The binder, a nanobody, covers a mostly helical patch of a DUF721 domain-containing protein from Bacteroidota, where hydrophobic side chains lie among lysines and glutamates. Every structure here, and every gain, loss or tie in binding, is computed rather than measured.

Target sequence: MRQKNDFTLAEAMRAMIQEYRLGTQLNEVRIQGLWAKLMGKTISTYTSQITVRKGVLYLTILSGPLKHELSYAKDKIRDLINEELGESYIQDVVIR

Starting binder: QVQLQESGGGLVQPGSSLRLSCAASGFYFAAFNMHWVRQAPGKGPEWVSSIEGYDGATNYATSVKGRFSISRDNPSKTLYLQMNSLRPEDSAVYYCAAADLDAAGGDLSQIDYRGQGTQVTVSS

Numbering runs sequentially along each chain, without an antibody scheme. At the start, the binder's CDR1 loop lies against target Leu38, Met39 and their neighbours, while CDR3 hydrogen-bonds to target Lys37, Lys41 and Thr42. Each step substitutes binder residues in the best design so far and is compared with that design. Only improvements are carried forward.

## Step 1: Positions 26 and 101

With Gly26Tyr and Leu101Gly, would the binder hold the target more firmly?

Prediction: No, less firmly. Gly26 originally grazes target Leu38, Leu80 and Glu84, and Leu101 grazes target Thr42. The variant cannot be placed reliably, and neither substitution can be blamed alone.

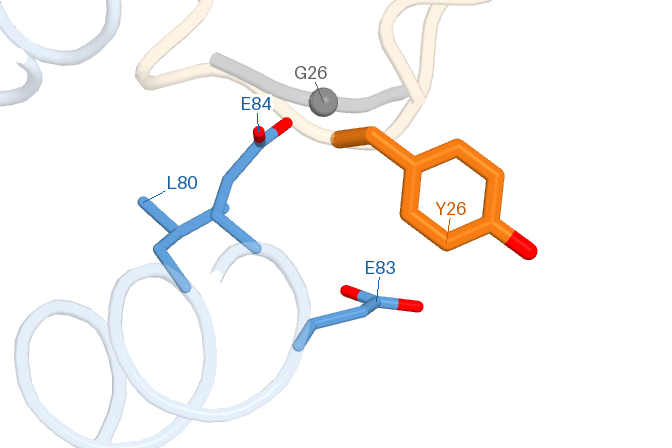
Gly26Tyr is shown near target Leu80, Glu83 and Glu84, with the old side chain gray, the new one orange and target residues blue. Dashes in these pictures mark polar contacts in a single prediction; the text follows the consensus of the predictions, so the two can differ.

## Step 2: Positions 55 and 105

Do Asp55Ser and Gly105Pro leave binding unchanged?

Prediction: No, binding goes up, and both are kept. Neither position, in CDR2 and CDR3 respectively, touches the target consistently before or after, but binder Tyr54 now rests against target Glu69. An indirect effect on loop shape is plausible, from either substitution or both.

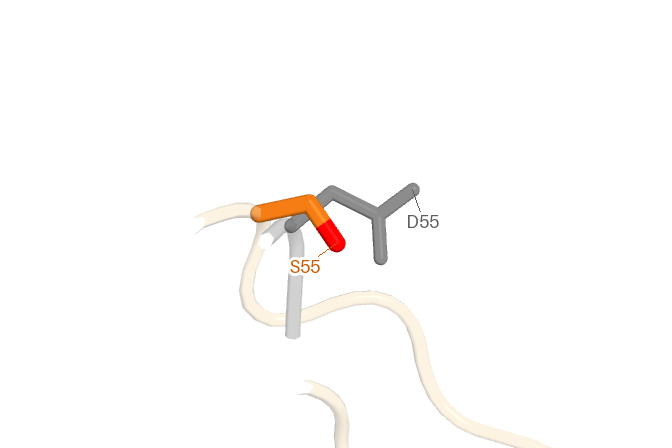
Asp55Ser is shown with no target residue close enough to draw.

## Step 3: Position 52

Does Glu52Asn compromise binding?

Prediction: Yes, binding is compromised. Neither glutamate nor asparagine makes lasting contact with the target from this CDR2 position, so the contacts leave the loss unexplained.

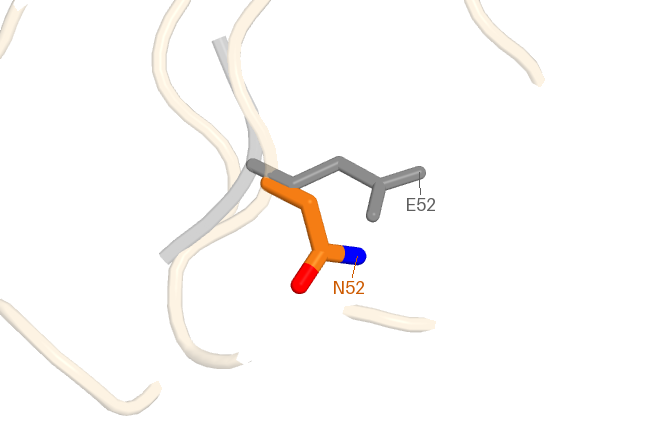
Glu52Asn appears without nearby target residues.

## Step 4: Position 113

Is it true that Tyr113Glu would leave binding unaffected?

Prediction: No, binding would drop. Tyr113 in CDR3 hydrogen-bonds to the backbone of target Lys37, a contact that glutamate loses. Shorter and normally unable to donate a hydrogen bond, glutamate probably cannot stand in for the tyrosine hydroxyl.

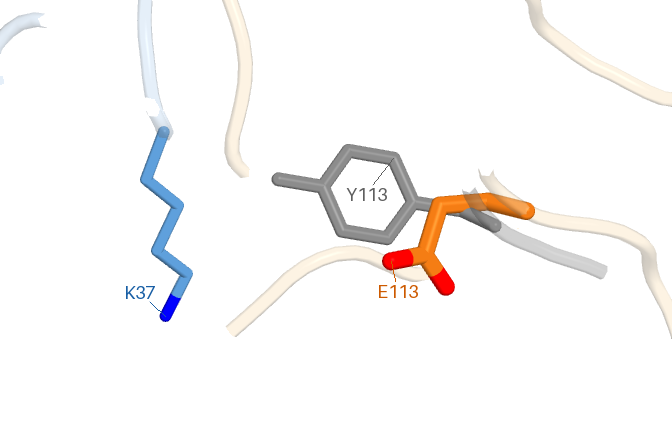
Tyr113Glu is shown with target Lys37.

## Step 5: Position 54

Does Tyr54Phe make this a better binder?

Prediction: Yes, it does, and it is kept. Tyrosine at this CDR2 position lies against target Glu69, whereas phenylalanine also reaches target Ile43 and Leu66. Removing the hydroxyl probably lets the ring settle against these hydrophobic side chains. Elsewhere, binder Leu101 gains contact with target Ile43, while binder Ala31 eases off target Met39.

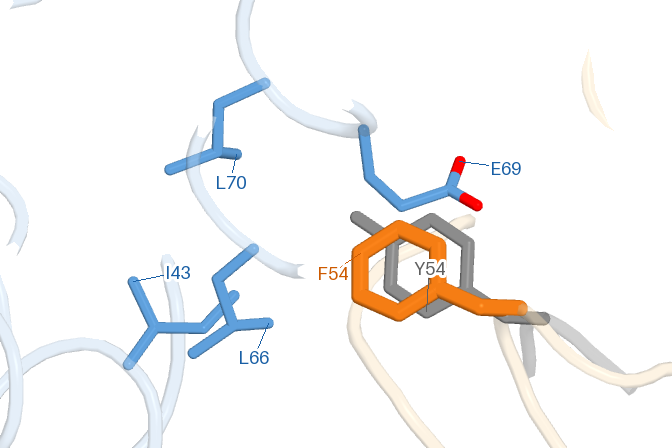
Tyr54Phe is shown with target Ile43, Leu66, Glu69 and Leu70.

## Step 6: Position 57

Is the Ala57Ile variant predicted to bind more strongly?

Prediction: No, it appears comparable, so alanine stays. Neither residue engages the target from this CDR2 position, and the added hydrophobic bulk presumably finds no partner.

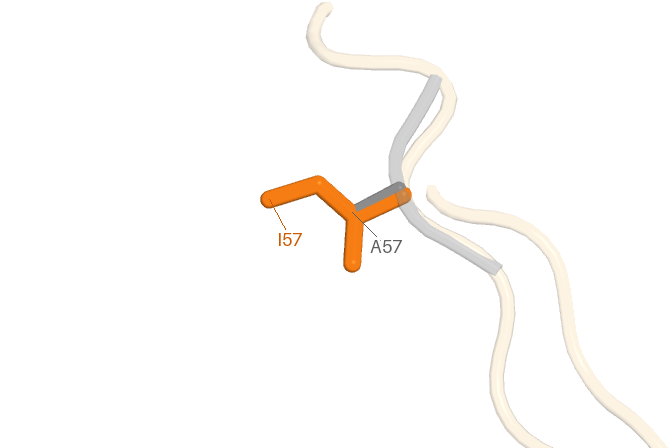
Ala57Ile is shown with no target residue in drawing range.

## Step 7: Position 102

Would Asp102Phe give the binder a firmer hold?

Prediction: No, a looser one. Asp102 in CDR3 only brushes target Thr42, whereas phenylalanine presses against it. That added contact does not explain the loss, though a small polar threonine may offer a large ring little shelter from water.

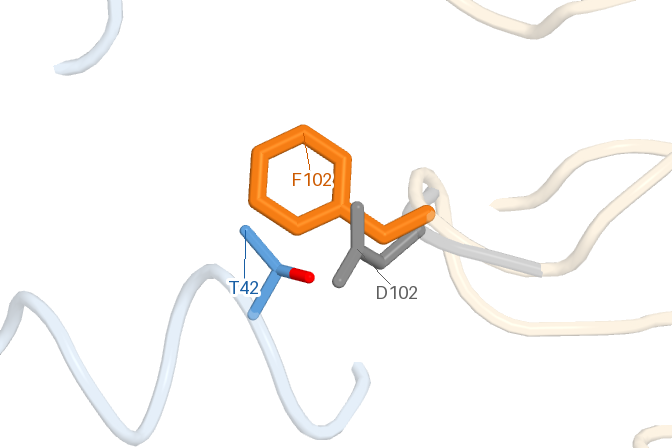
Asp102Phe appears beside target Thr42.

## Step 8: Position 32

Does Phe32Ile leave binding unchanged?

Prediction: No, binding goes down sharply. Phe32 in CDR1 covers target Leu38, Met39 and Gly40, but the variant has no dependable placement. A flat ring may fit this stretch in a way that branched isoleucine cannot, although both are hydrophobic.

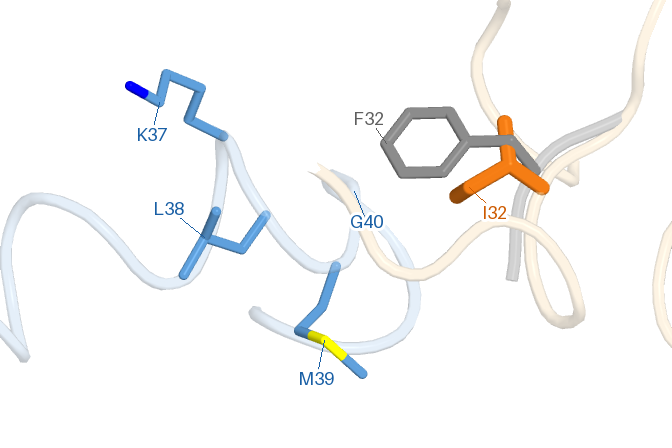
Phe32Ile is laid onto the earlier pose beside target Lys37, Leu38, Met39 and Gly40.

## Step 9: Position 100

Is binding compromised by Asp100Asn?

Prediction: Yes, severely. Asp100 in CDR3 nestles against target Lys41 and Thr42, hydrogen-bonding to both backbones and to the threonine side chain. Asparagine keeps the side-chain bond and the lysine contact but loses both backbone bonds. A carboxylate, with two accepting oxygens, probably suits these backbone NH groups better than an amide does. New contacts from binder Leu101 and Asp102 to target Thr42 do not compensate.

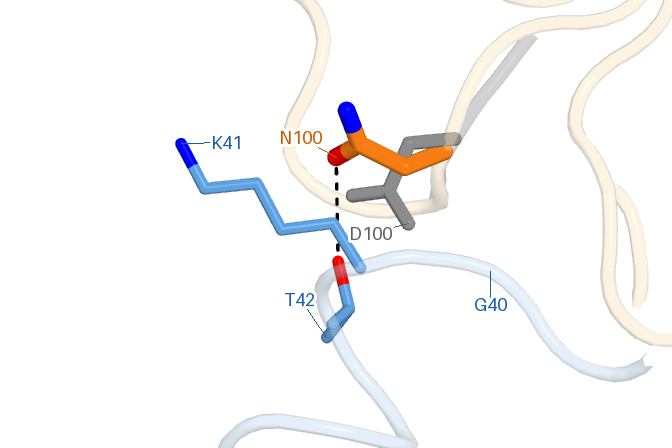
Asp100Asn is shown with target Gly40, Lys41 and Thr42.

## Step 10: Positions 54 and 100

Is it true that Phe54Tyr with Asp100Leu would leave binding unaffected?

Prediction: No, binding would drop steeply. The binder sits differently, with Tyr54 leaving the phenylalanine's site to touch and hydrogen-bond to target Thr42. Leu100 trades the aspartate's hydrogen bonds for contact with target Ile43, Glu69 and Leu70. Steps 5 and 9 suggest that both substitutions may contribute.

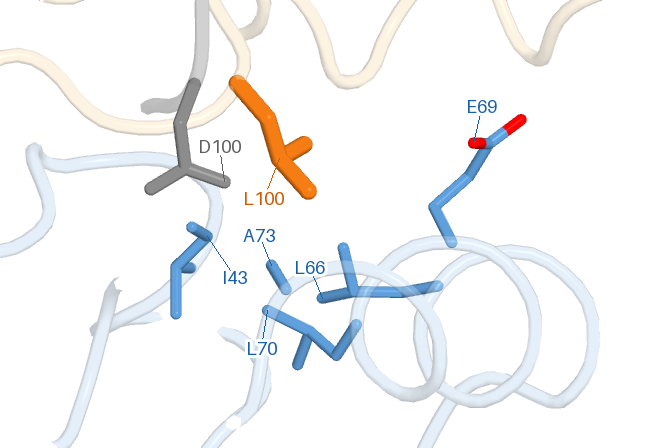
Asp100Leu is shown with target Ile43, Leu66, Glu69, Leu70 and Ala73, the old binder laid onto the new pose.

## Step 11: Position 28

Does Tyr28Asn make this a better binder?

Prediction: No, a far worse one. Tyr28 in CDR1 shares a backbone-to-backbone hydrogen bond with target Leu38 and lies against target Met39, Ala73, Lys76 and Leu80. The variant's placement is uncertain, but small, polar asparagine probably cannot fill this largely hydrophobic site.

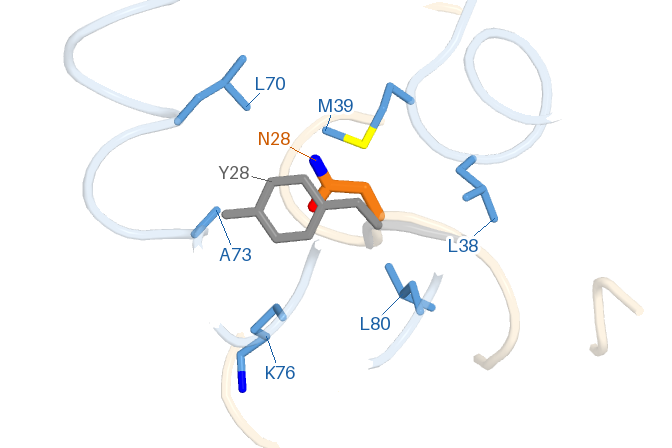
Tyr28Asn is laid onto the earlier pose near target Leu38, Met39, Ala73, Lys76 and Leu80.

## Step 12: Position 27

Is the Phe27Trp variant predicted to bind more strongly?

Prediction: No, it appears to bind much more weakly. Phe27 in CDR1 rests on target Leu38, and no trustworthy arrangement emerges with tryptophan. The larger ring may be hard to accommodate.

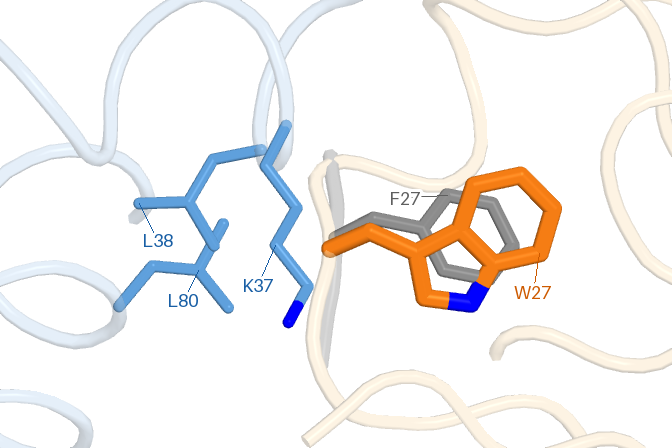
Phe27Trp is shown with target Lys37, Leu38 and Leu80.

## Step 13: Position 31

With Ala31Gly, would the binder hold on more firmly?

Prediction: Yes, more firmly, and glycine is kept. Both residues only skim target Met39 and Ile43 from CDR1. However, binder Tyr28 gains contact with target Ile43 while losing target Lys76, and binder Leu101 settles against target Thr42. Removing the methyl group may give nearby residues room to adjust.

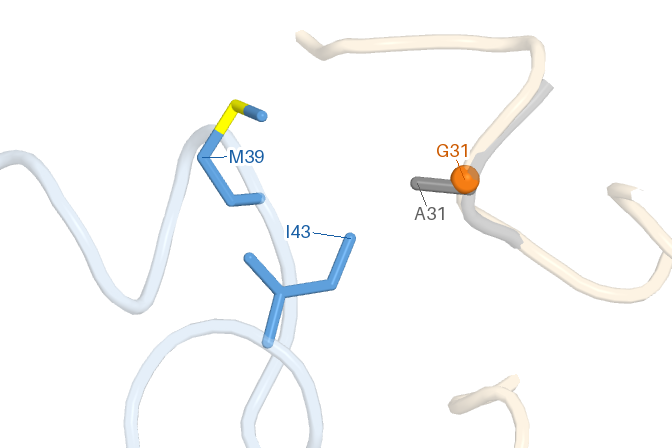
Ala31Gly appears beside target Met39 and Ile43.

## Step 14: Position 32

Does Phe32Asn leave binding unchanged?

Prediction: No, binding falls a long way. Where phenylalanine spans target Leu38, Met39 and Gly40, asparagine scarcely reaches the methionine, and binder Phe27 also loses its packing against target Leu38. Together with step 8, this suggests that the ring itself matters.

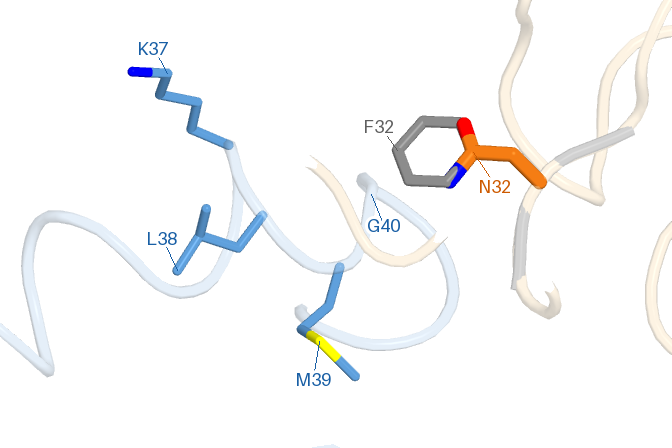
Phe32Asn is shown with target Lys37, Leu38, Met39 and Gly40.

## Step 15: Positions 26 and 28

Do Gly26Met and Tyr28Val compromise binding?

Prediction: Yes, heavily. Beforehand, Gly26 grazes the target, while Tyr28 hydrogen-bonds to target Leu38 and contacts target Met39, Ile43, Leu70 and Ala73. The variant cannot be positioned with confidence. Losing the ring is a plausible cause, but the methionine's share is unknown.

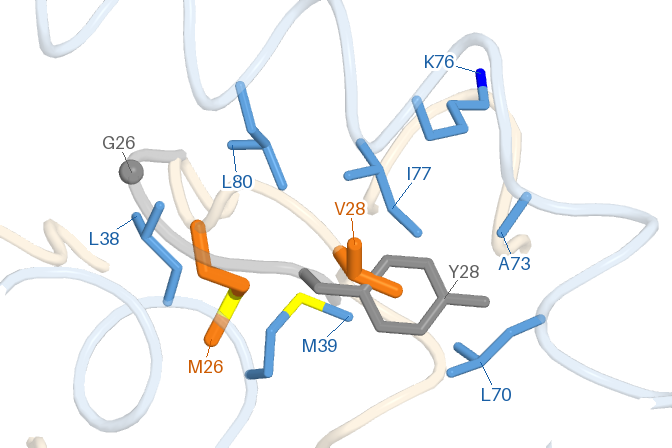
The Tyr28Val and Gly26Met variant is laid onto the earlier pose near target Leu38, Met39, Leu70, Ala73 and Leu80.

## Step 16: Position 57

Is it true that Ala57Lys would leave binding unaffected?

Prediction: Yes, essentially unaffected, and alanine again stays. Like alanine and isoleucine, lysine makes no persistent target contact, which probably explains the tolerance.

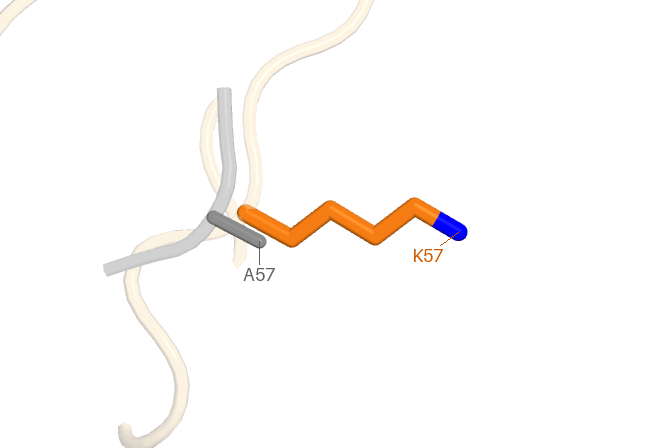
Ala57Lys appears without nearby target residues.

## Step 17: Position 27

Now that the binder carries Gly31, does Phe27Trp improve it?

Prediction: No, it makes a far worse binder. This time tryptophan rests on target Leu38 as phenylalanine does, so the contacts do not explain the loss.

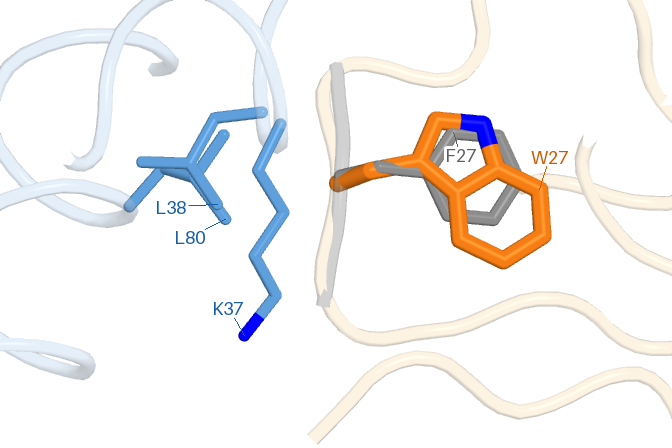
Phe27Trp appears beside target Lys37, Leu38 and Leu80.

## Step 18: Positions 32 and 113

Is the variant with Phe32Leu and Tyr113Lys predicted to bind more strongly?

Prediction: No, it appears to bind far more weakly. It gives up both the ring covering target Leu38, Met39 and Gly40 and the tyrosine bonded to target Lys37, and its own placement is unreliable. Either loss could contribute.

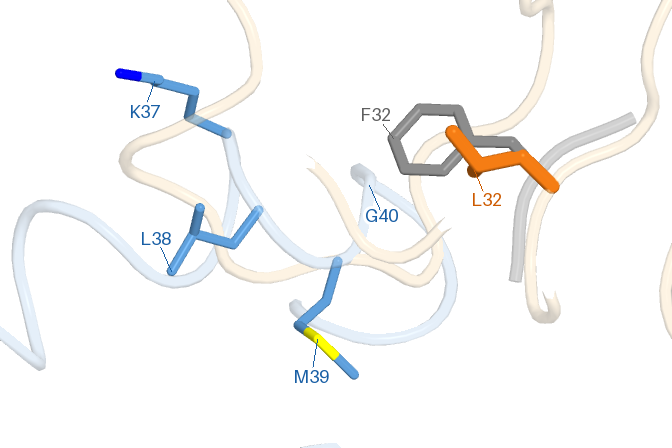
Phe32Leu is laid onto the earlier pose beside target Lys37, Leu38, Met39 and Gly40.

## Step 19: Positions 28 and 54

Would Tyr28Leu and Phe54Leu make the binder hold on more firmly?

Prediction: No, much less firmly. Leu28 keeps the backbone bond to target Leu38 and the contact with target Met39, but exchanges target Ile43, Leu70 and Ala73 for Ile77. Leu54 retains target Glu69 while losing target Ile43 and Leu66. The leucines seem to cover less hydrophobic surface than the rings, though their effects cannot be separated.

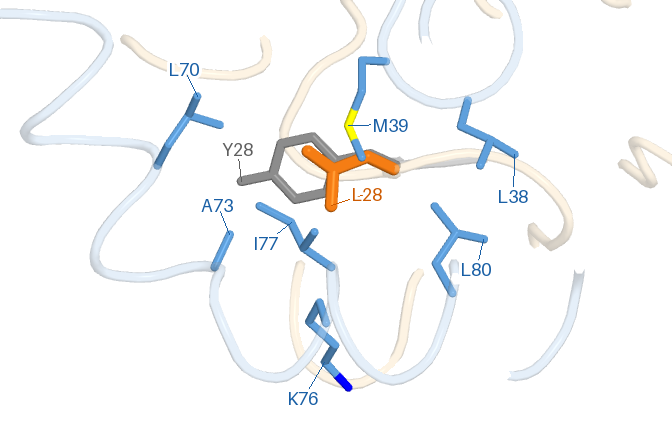
Tyr28Leu is shown with target Leu38, Met39, Leu70, Ala73 and Ile77.

## What this target wants

The best design overall comes from step 13 and carries Ala31Gly, Tyr54Phe, Asp55Ser and Gly105Pro. It is predicted to bind far better than the starting binder, with moderate confidence in the modelled interface.

Final binder: QVQLQESGGGLVQPGSSLRLSCAASGFYFAGFNMHWVRQAPGKGPEWVSSIEGFSGATNYATSVKGRFSISRDNPSKTLYLQMNSLRPEDSAVYYCAAADLDAAPGDLSQIDYRGQGTQVTVSS

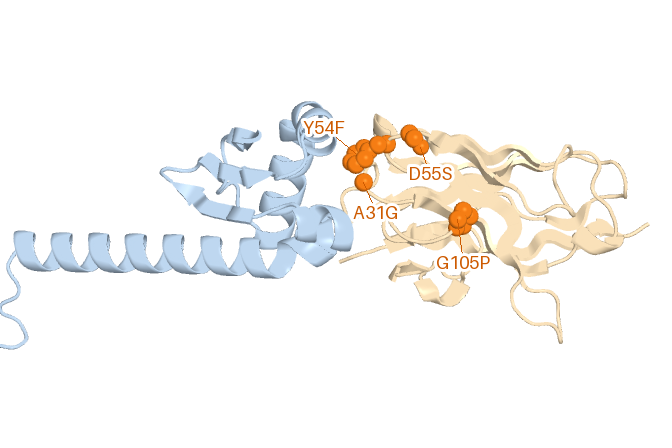
The final complex shows the target in pale blue, the binder in pale orange and side chains that differ from the start as orange spheres.

The predictions favor aromatic binder residues on the hydrophobic patch: Phe27 on target Leu38, Tyr28 among target Met39, Ile43, Leu70 and Ala73, Phe32 across target Leu38 to Gly40, and Phe54 against target Ile43 and Leu66. They also favor hydrogen bonds to the target's backbone, from binder Asp100 to target Lys41 and Thr42, and from binder Tyr113 to target Lys37. In the binder's loops, Gly31 and the pairing of Ser55 with Pro105 appear to help indirectly, while position 57 tolerates both alternatives tried.

The predictions argue against replacing the binder's interface rings with aliphatic or polar side chains, enlarging Phe27 to tryptophan, or exchanging Asp100 even for the similar asparagine. They also disfavor Glu52Asn and Asp102Phe, so a position without target contact is not always free to change, and an added contact is not always a gain.